# Building a minibinder interface on a GLPGLI family protein

A binder at this site has to satisfy several kinds of chemistry at once. The target, a GLPGLI family protein from Bacteroidales, presents a strand with backbone groups available for hydrogen bonding, positively charged arginines, hydrophobic side chains and polar loops. The starting design is a 91-residue minibinder with a helix and four strands. All structures and effects on binding described here come from computational prediction, not measurement.

Target sequence: MKYLLSVIAILWGINVYAQLSPAPQGLDNYKCIDTTRFEIHYSFKFKNHSSQKQYNEDRRVIQVGRSVIKDYSEIIYHYDSLATENFKKGLSTSNNPNITYPCEIYSYPLEKRRHEKYRMILNAGVLCYPSMWEDLNWTYSLDETMVLYNYTCNKATTKYAGREYTAWYTLDVPISYGPYKFFGLPGLIIKIEESTGMYIWEMYSLSVSATPIHIYQYEKEQKCTEESAARTIHRMMTTPMTFLSSAGSRVLVRQNDGSFGSPAKDEKGMPYEPIELR

Starting binder sequence: DDDDDEELARKVLAAVEANEDGGVVDLSSLDVTGVSSAAPAEVVDEDGTKTVIYTFRFRDRDGRRHRVVVITIRYRDDDGDHVINYVVLDR

Each variant is built on, and compared with, the current lead, meaning the best design so far.

## The paired strands

The binder's fourth strand runs alongside target residues R250 to R254. The first variant combines E42K, where the glutamate has no persistent target contact, with V87M, where the valine forms a backbone hydrogen bond with target L252. Swapped into the starting design, the pair is predicted to impair binding severely. M87 keeps the backbone bond and K42 reaches target Q19, but the binder shifts. Either the charge reversal or the loss of a strand-favoring valine could be responsible.

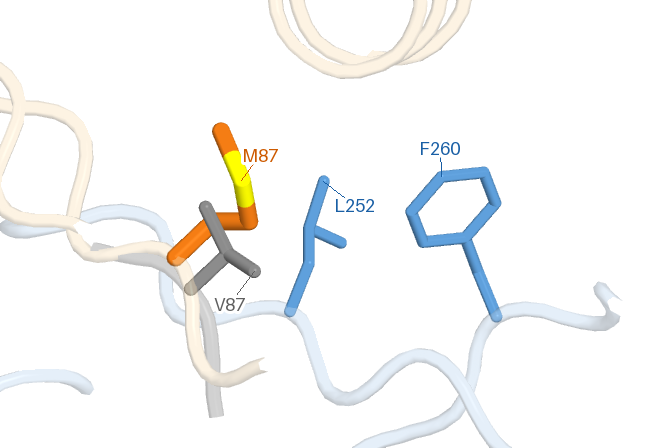
V87M beside target L252 and F260, with the old side chain in gray, the new one in orange and target residues in blue. The close-ups each come from a single predicted structure, whose polar contacts are dashed; the description keeps to bonds found in a majority of the models.

N85G and V87L replace residues whose backbones bond to target R254 and L252, respectively. This variant, set against the current lead, is a far weaker binder in the model, which finds no reliable placement for it. Glycine may loosen the strand, and leucine lacks valine's branching next to the backbone, but their effects cannot be separated.

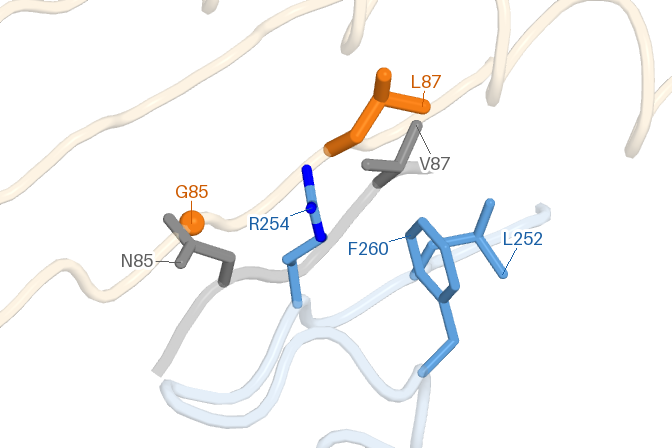
N85G and V87L near target L252, R254 and F260.

V88S and L89I come further along the strand, where V88 rests against target L244 and V251, and L89 meets target R250 through both side chain and backbone. The variant looks like neither a better nor a worse predicted binder and is set aside. In a shifted arrangement, S88 touches target M241 and I89 keeps only the backbone bond. New contacts with target N15, Q19 and K268 may offset the lost packing.

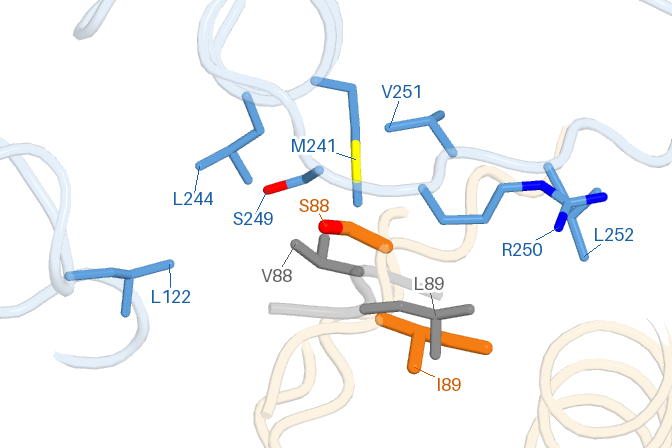
V88S and L89I near target L122, M241, L244 and S249 to L252.

## The loop facing target S92

S36V and S37A alter a binder loop in which S36 only grazes target S92 and S37 has no lasting contact. Together they boost predicted binding, and the variant becomes the current lead. V36 now lies against S92, while the backbone of A37 hydrogen-bonds to it. Exchanging the serines for nonpolar residues may help the loop settle onto the target, though neither replacement can be credited alone.

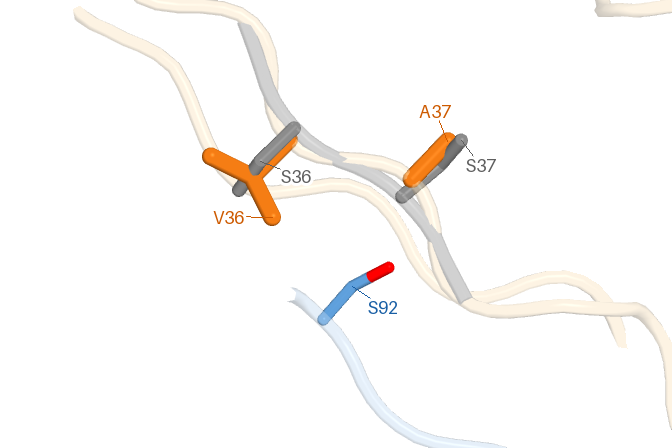
S36V and S37A beside target S92, with the old binder overlaid on the new pose.

## The helix and the neighboring sheet

A9Y replaces a helix alanine that sits against target F260, and D45N an aspartate that brushes target I14 and Q19. The variant is computed to be a much weaker binder than the current lead, with no dependable bound arrangement. A tyrosine ring may be too large for the space beside F260, although the lost charge at binder position 45 could also matter.

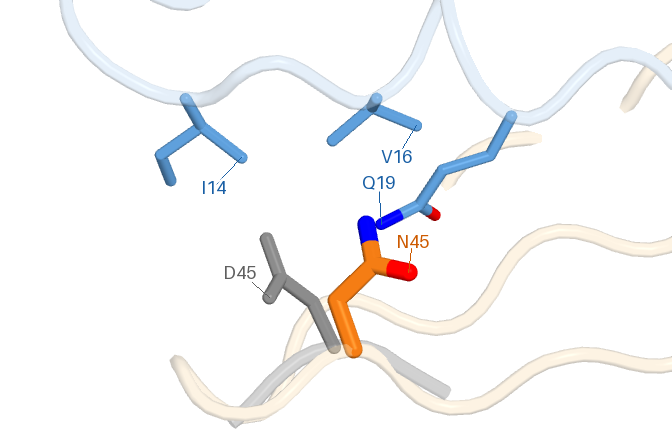
D45N near target I14, V16 and Q19, with the variant overlaid on the earlier design's pose.

E17D shortens a glutamate that forms a salt bridge with target R254, and L89R replaces the leucine lying along target R250. In the prediction, this looks like a far worse binder. D17 keeps the salt bridge and R89 the backbone bond, but the binder moves, losing the side-chain contact at position 89 and the bond from A37 to target S92. Repulsion between the new arginine and R250 is a plausible cause, but the shorter acid may contribute.

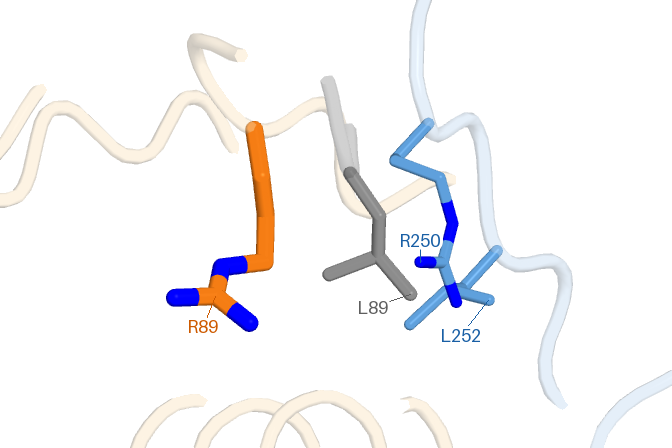
L89R beside target R250 and L252.

D5E lengthens an acid paired with target R250, while N85W enlarges a residue bonded through its backbone to target R254. Swapped into the current lead, they impair modelled binding. Both interactions survive, and the tryptophan adds contact with R254. However, the binder shifts, taking A9 away from target F260 and the loop at positions 36 and 37 away from target S92. The local gain seems to cost a better fit elsewhere.

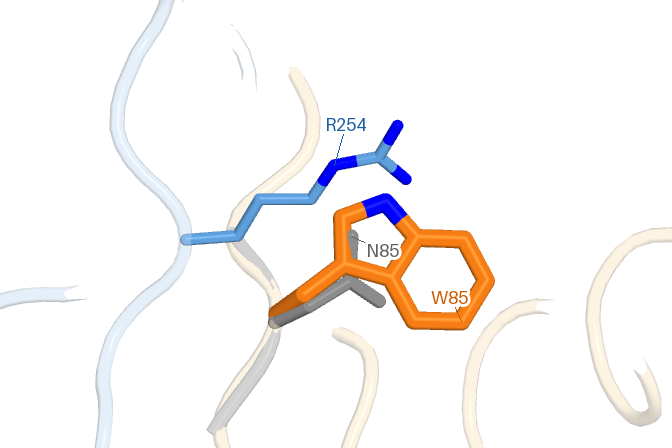
N85W beside target R254, with the old binder overlaid on the new pose.

D5Y replaces that same partner of target R250, and I71A trims a third-strand isoleucine that contacts target L20. The variant is expected to bind far more weakly than the current lead. It docks differently, with Y5 against R250 but unable to form a salt bridge, and A71 touching target M241. Losing a charge pair and hydrophobic bulk together may leave the original orientation poorly anchored.

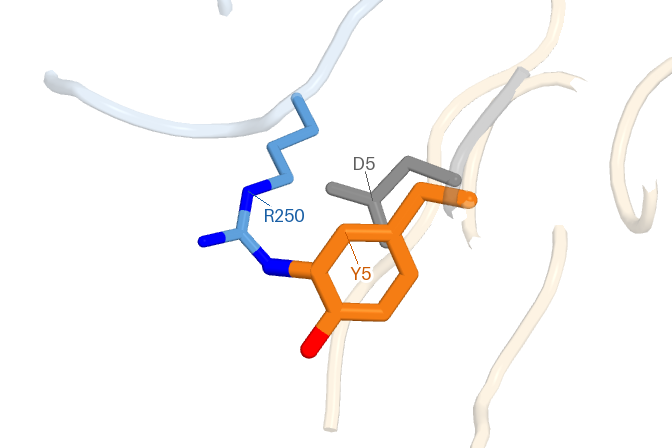
D5Y beside target R250, with the old binder overlaid on the new pose.

A9V enlarges the alanine facing target F260, and V43D replaces a first-strand valine that contacts target Q19, P97 and I99. The variant looks like a worse binder in the model. V9 reaches target L252 as well as F260, but D43 holds no regular contact and the binder shifts. A charge probably suits the largely nonpolar P97 and I99 poorly, and valine, a weaker helix former than alanine, may add to the cost.

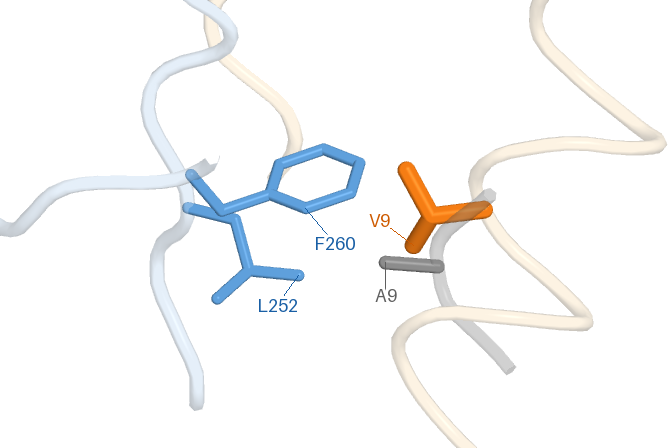
A9V beside target L252 and F260.

D2N neutralizes an aspartate that forms a salt bridge with target R250, and L13I reshapes the leucine against target R254 and F260. The combination impairs predicted binding. N2 hydrogen-bonds to R250 and I13 keeps both neighbors, yet the binder slips, losing contacts with target L20, Q54 and S92. This variant alone cannot distinguish the lost charge from the altered branching.

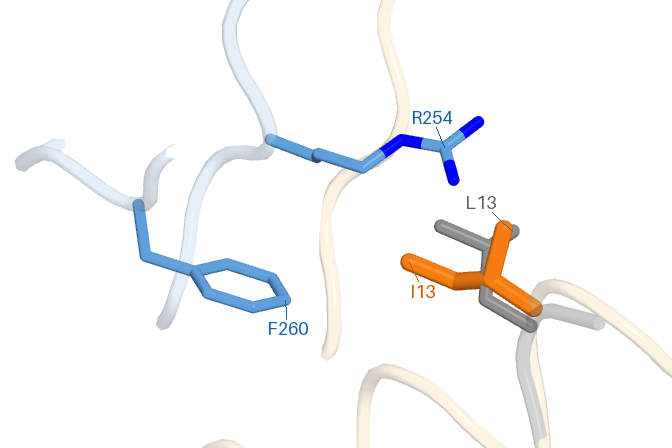
L13I beside target R254 and F260, with the old binder overlaid on the new pose.

## The sheet face and the rim around target R250

T55H replaces a second-strand threonine that makes only glancing contact with target N95. The variant is computed to be an equivalent binder and is not kept. The larger histidine rests on N95, and binder R57 gains contact with target F87, but binder D90 loses its hydrogen bond to target S249. The gains and loss may roughly cancel.

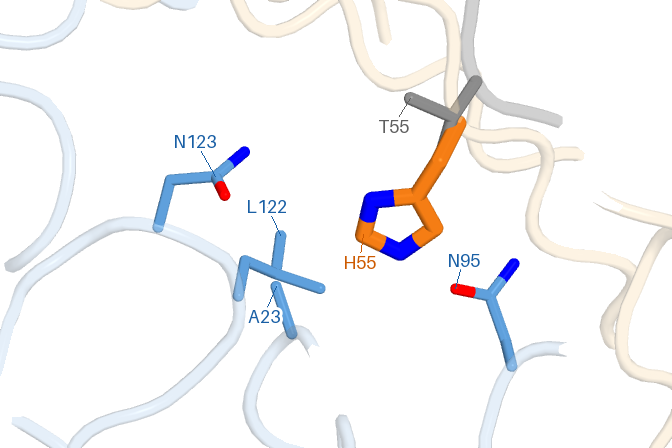
T55H near target A23, N95, L122 and N123.

V69T replaces a third-strand valine that, in the current lead, scarcely reaches target L122. This looks like a better binder in the prediction and becomes the new lead. T69 fits against L122, binder V88 also meets that leucine, and binder R65 forms a salt bridge with target E219. Threonine keeps valine's branched shape while adding a hydroxyl, which may suit a spot near the polar target N123. No hydrogen bond from T69 appears, however, so the contacts explain the gain only in part.

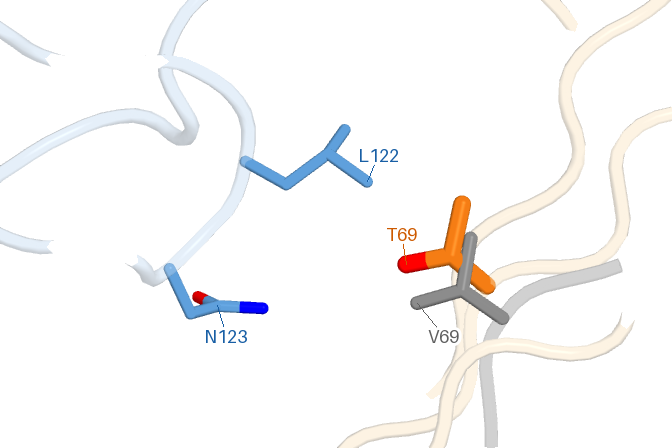
V69T beside target L122 and N123.

L89F introduces an aromatic ring where leucine lies along target R250 and bonds to its backbone. Swapped into the current lead, it does not appreciably alter predicted binding and is not retained. F89 preserves both interactions, while contacts elsewhere are traded, including the loss of the salt bridge to target E219. The position seems to accept uncharged hydrophobic side chains of several shapes.

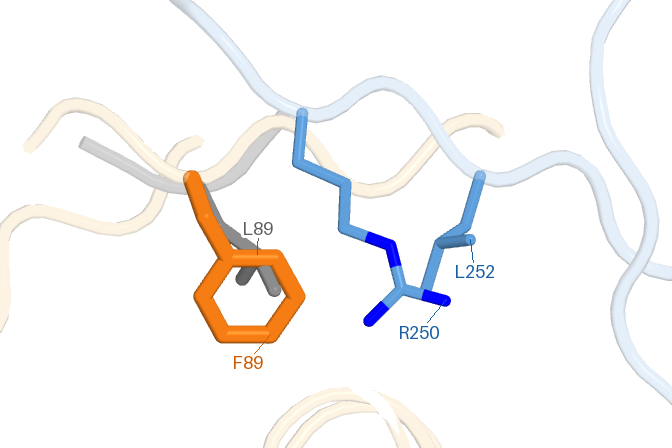
L89F beside target R250 and L252.

I53T replaces a second-strand isoleucine that contacts target L20. The variant is an equivalent binder in the model, so the lead stands. T53 leaves L20 and only skims target N95, while contacts appear elsewhere with target K53, N95 and F260. Either these compensate, or the isoleucine contributes little.

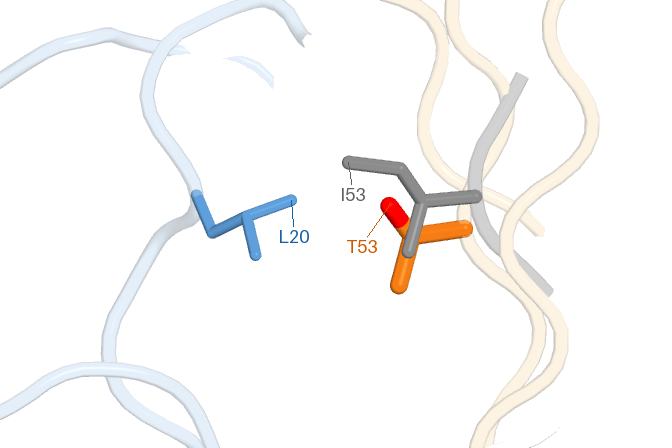
I53T beside target L20.

D2N, now made alone, again replaces an aspartate paired with target R250. It looks like neither a better nor a worse predicted binder and is not carried forward. N2 stays against R250, with a hydrogen bond in place of the salt bridge. Nearby binder acids D5 and E6 probably supply enough negative charge. This points to L13I as the likelier cause of the earlier paired loss, although the lead has since changed.

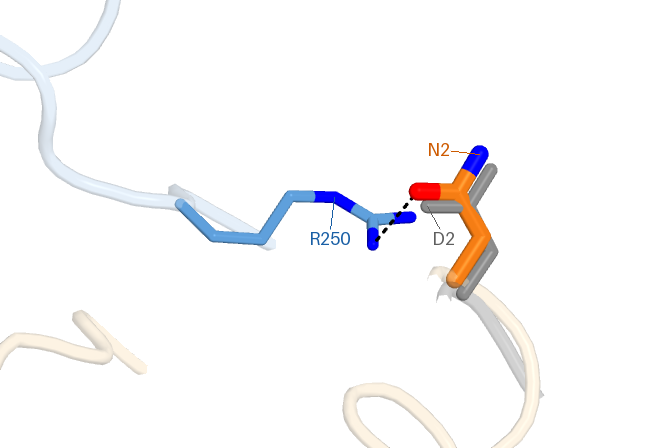
D2N beside target R250.

## What the target asks of a binder

The best design carries S36V, S37A and V69T, and is predicted to bind far better than the start, with a confidently modelled interface.

Final binder sequence: DDDDDEELARKVLAAVEANEDGGVVDLSSLDVTGVVAAAPAEVVDEDGTKTVIYTFRFRDRDGRRHRVTVITIRYRDDDGDHVINYVVLDR

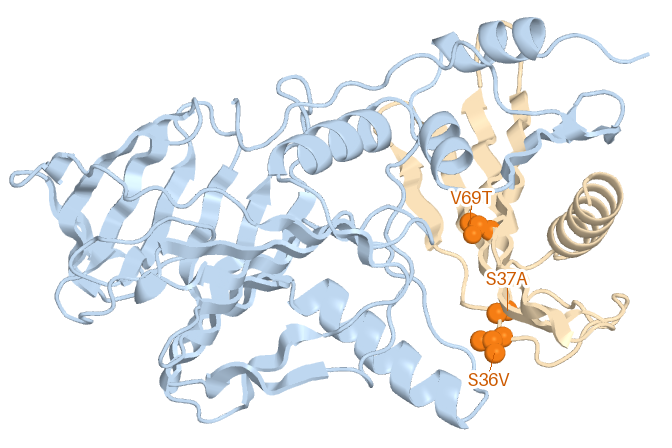
The final complex, with the target in pale blue, the binder in pale orange and side chains that differ from the start as orange spheres.

The predictions favor a binder strand whose backbone, at positions 85, 87 and 89, pairs with target R254, L252 and R250. Between these, binder Y86 and V88 cover a hydrophobic patch that includes target M241, L244, V251 and V253, though serine at 88 is tolerated alongside L89I. On the helix, the favored arrangement has acids at 5 and 6 for target R250, an acid at 17 for R254, and a small alanine at 9 and a leucine at 13 against F260.

The modelled gains come from nonpolar residues at binder positions 36 and 37, in the loop by target F87 and S92, and from threonine at 69 against L122. Binder V43 and I71 supply further hydrophobic contact, whereas positions 2, 53 and 55 show some latitude, and 89 accepts phenylalanine.

The predictions argue against positive charge beside target R250, an acid at binder position 43, more bulk at 9, isoleucine at 13, shrinking I71, and replacing D5, N85 or V87 as tried here. Each of these cautions rests on paired replacements and is therefore provisional. Across the series, an added local contact brings no predicted benefit when the rest of the binder is drawn out of place.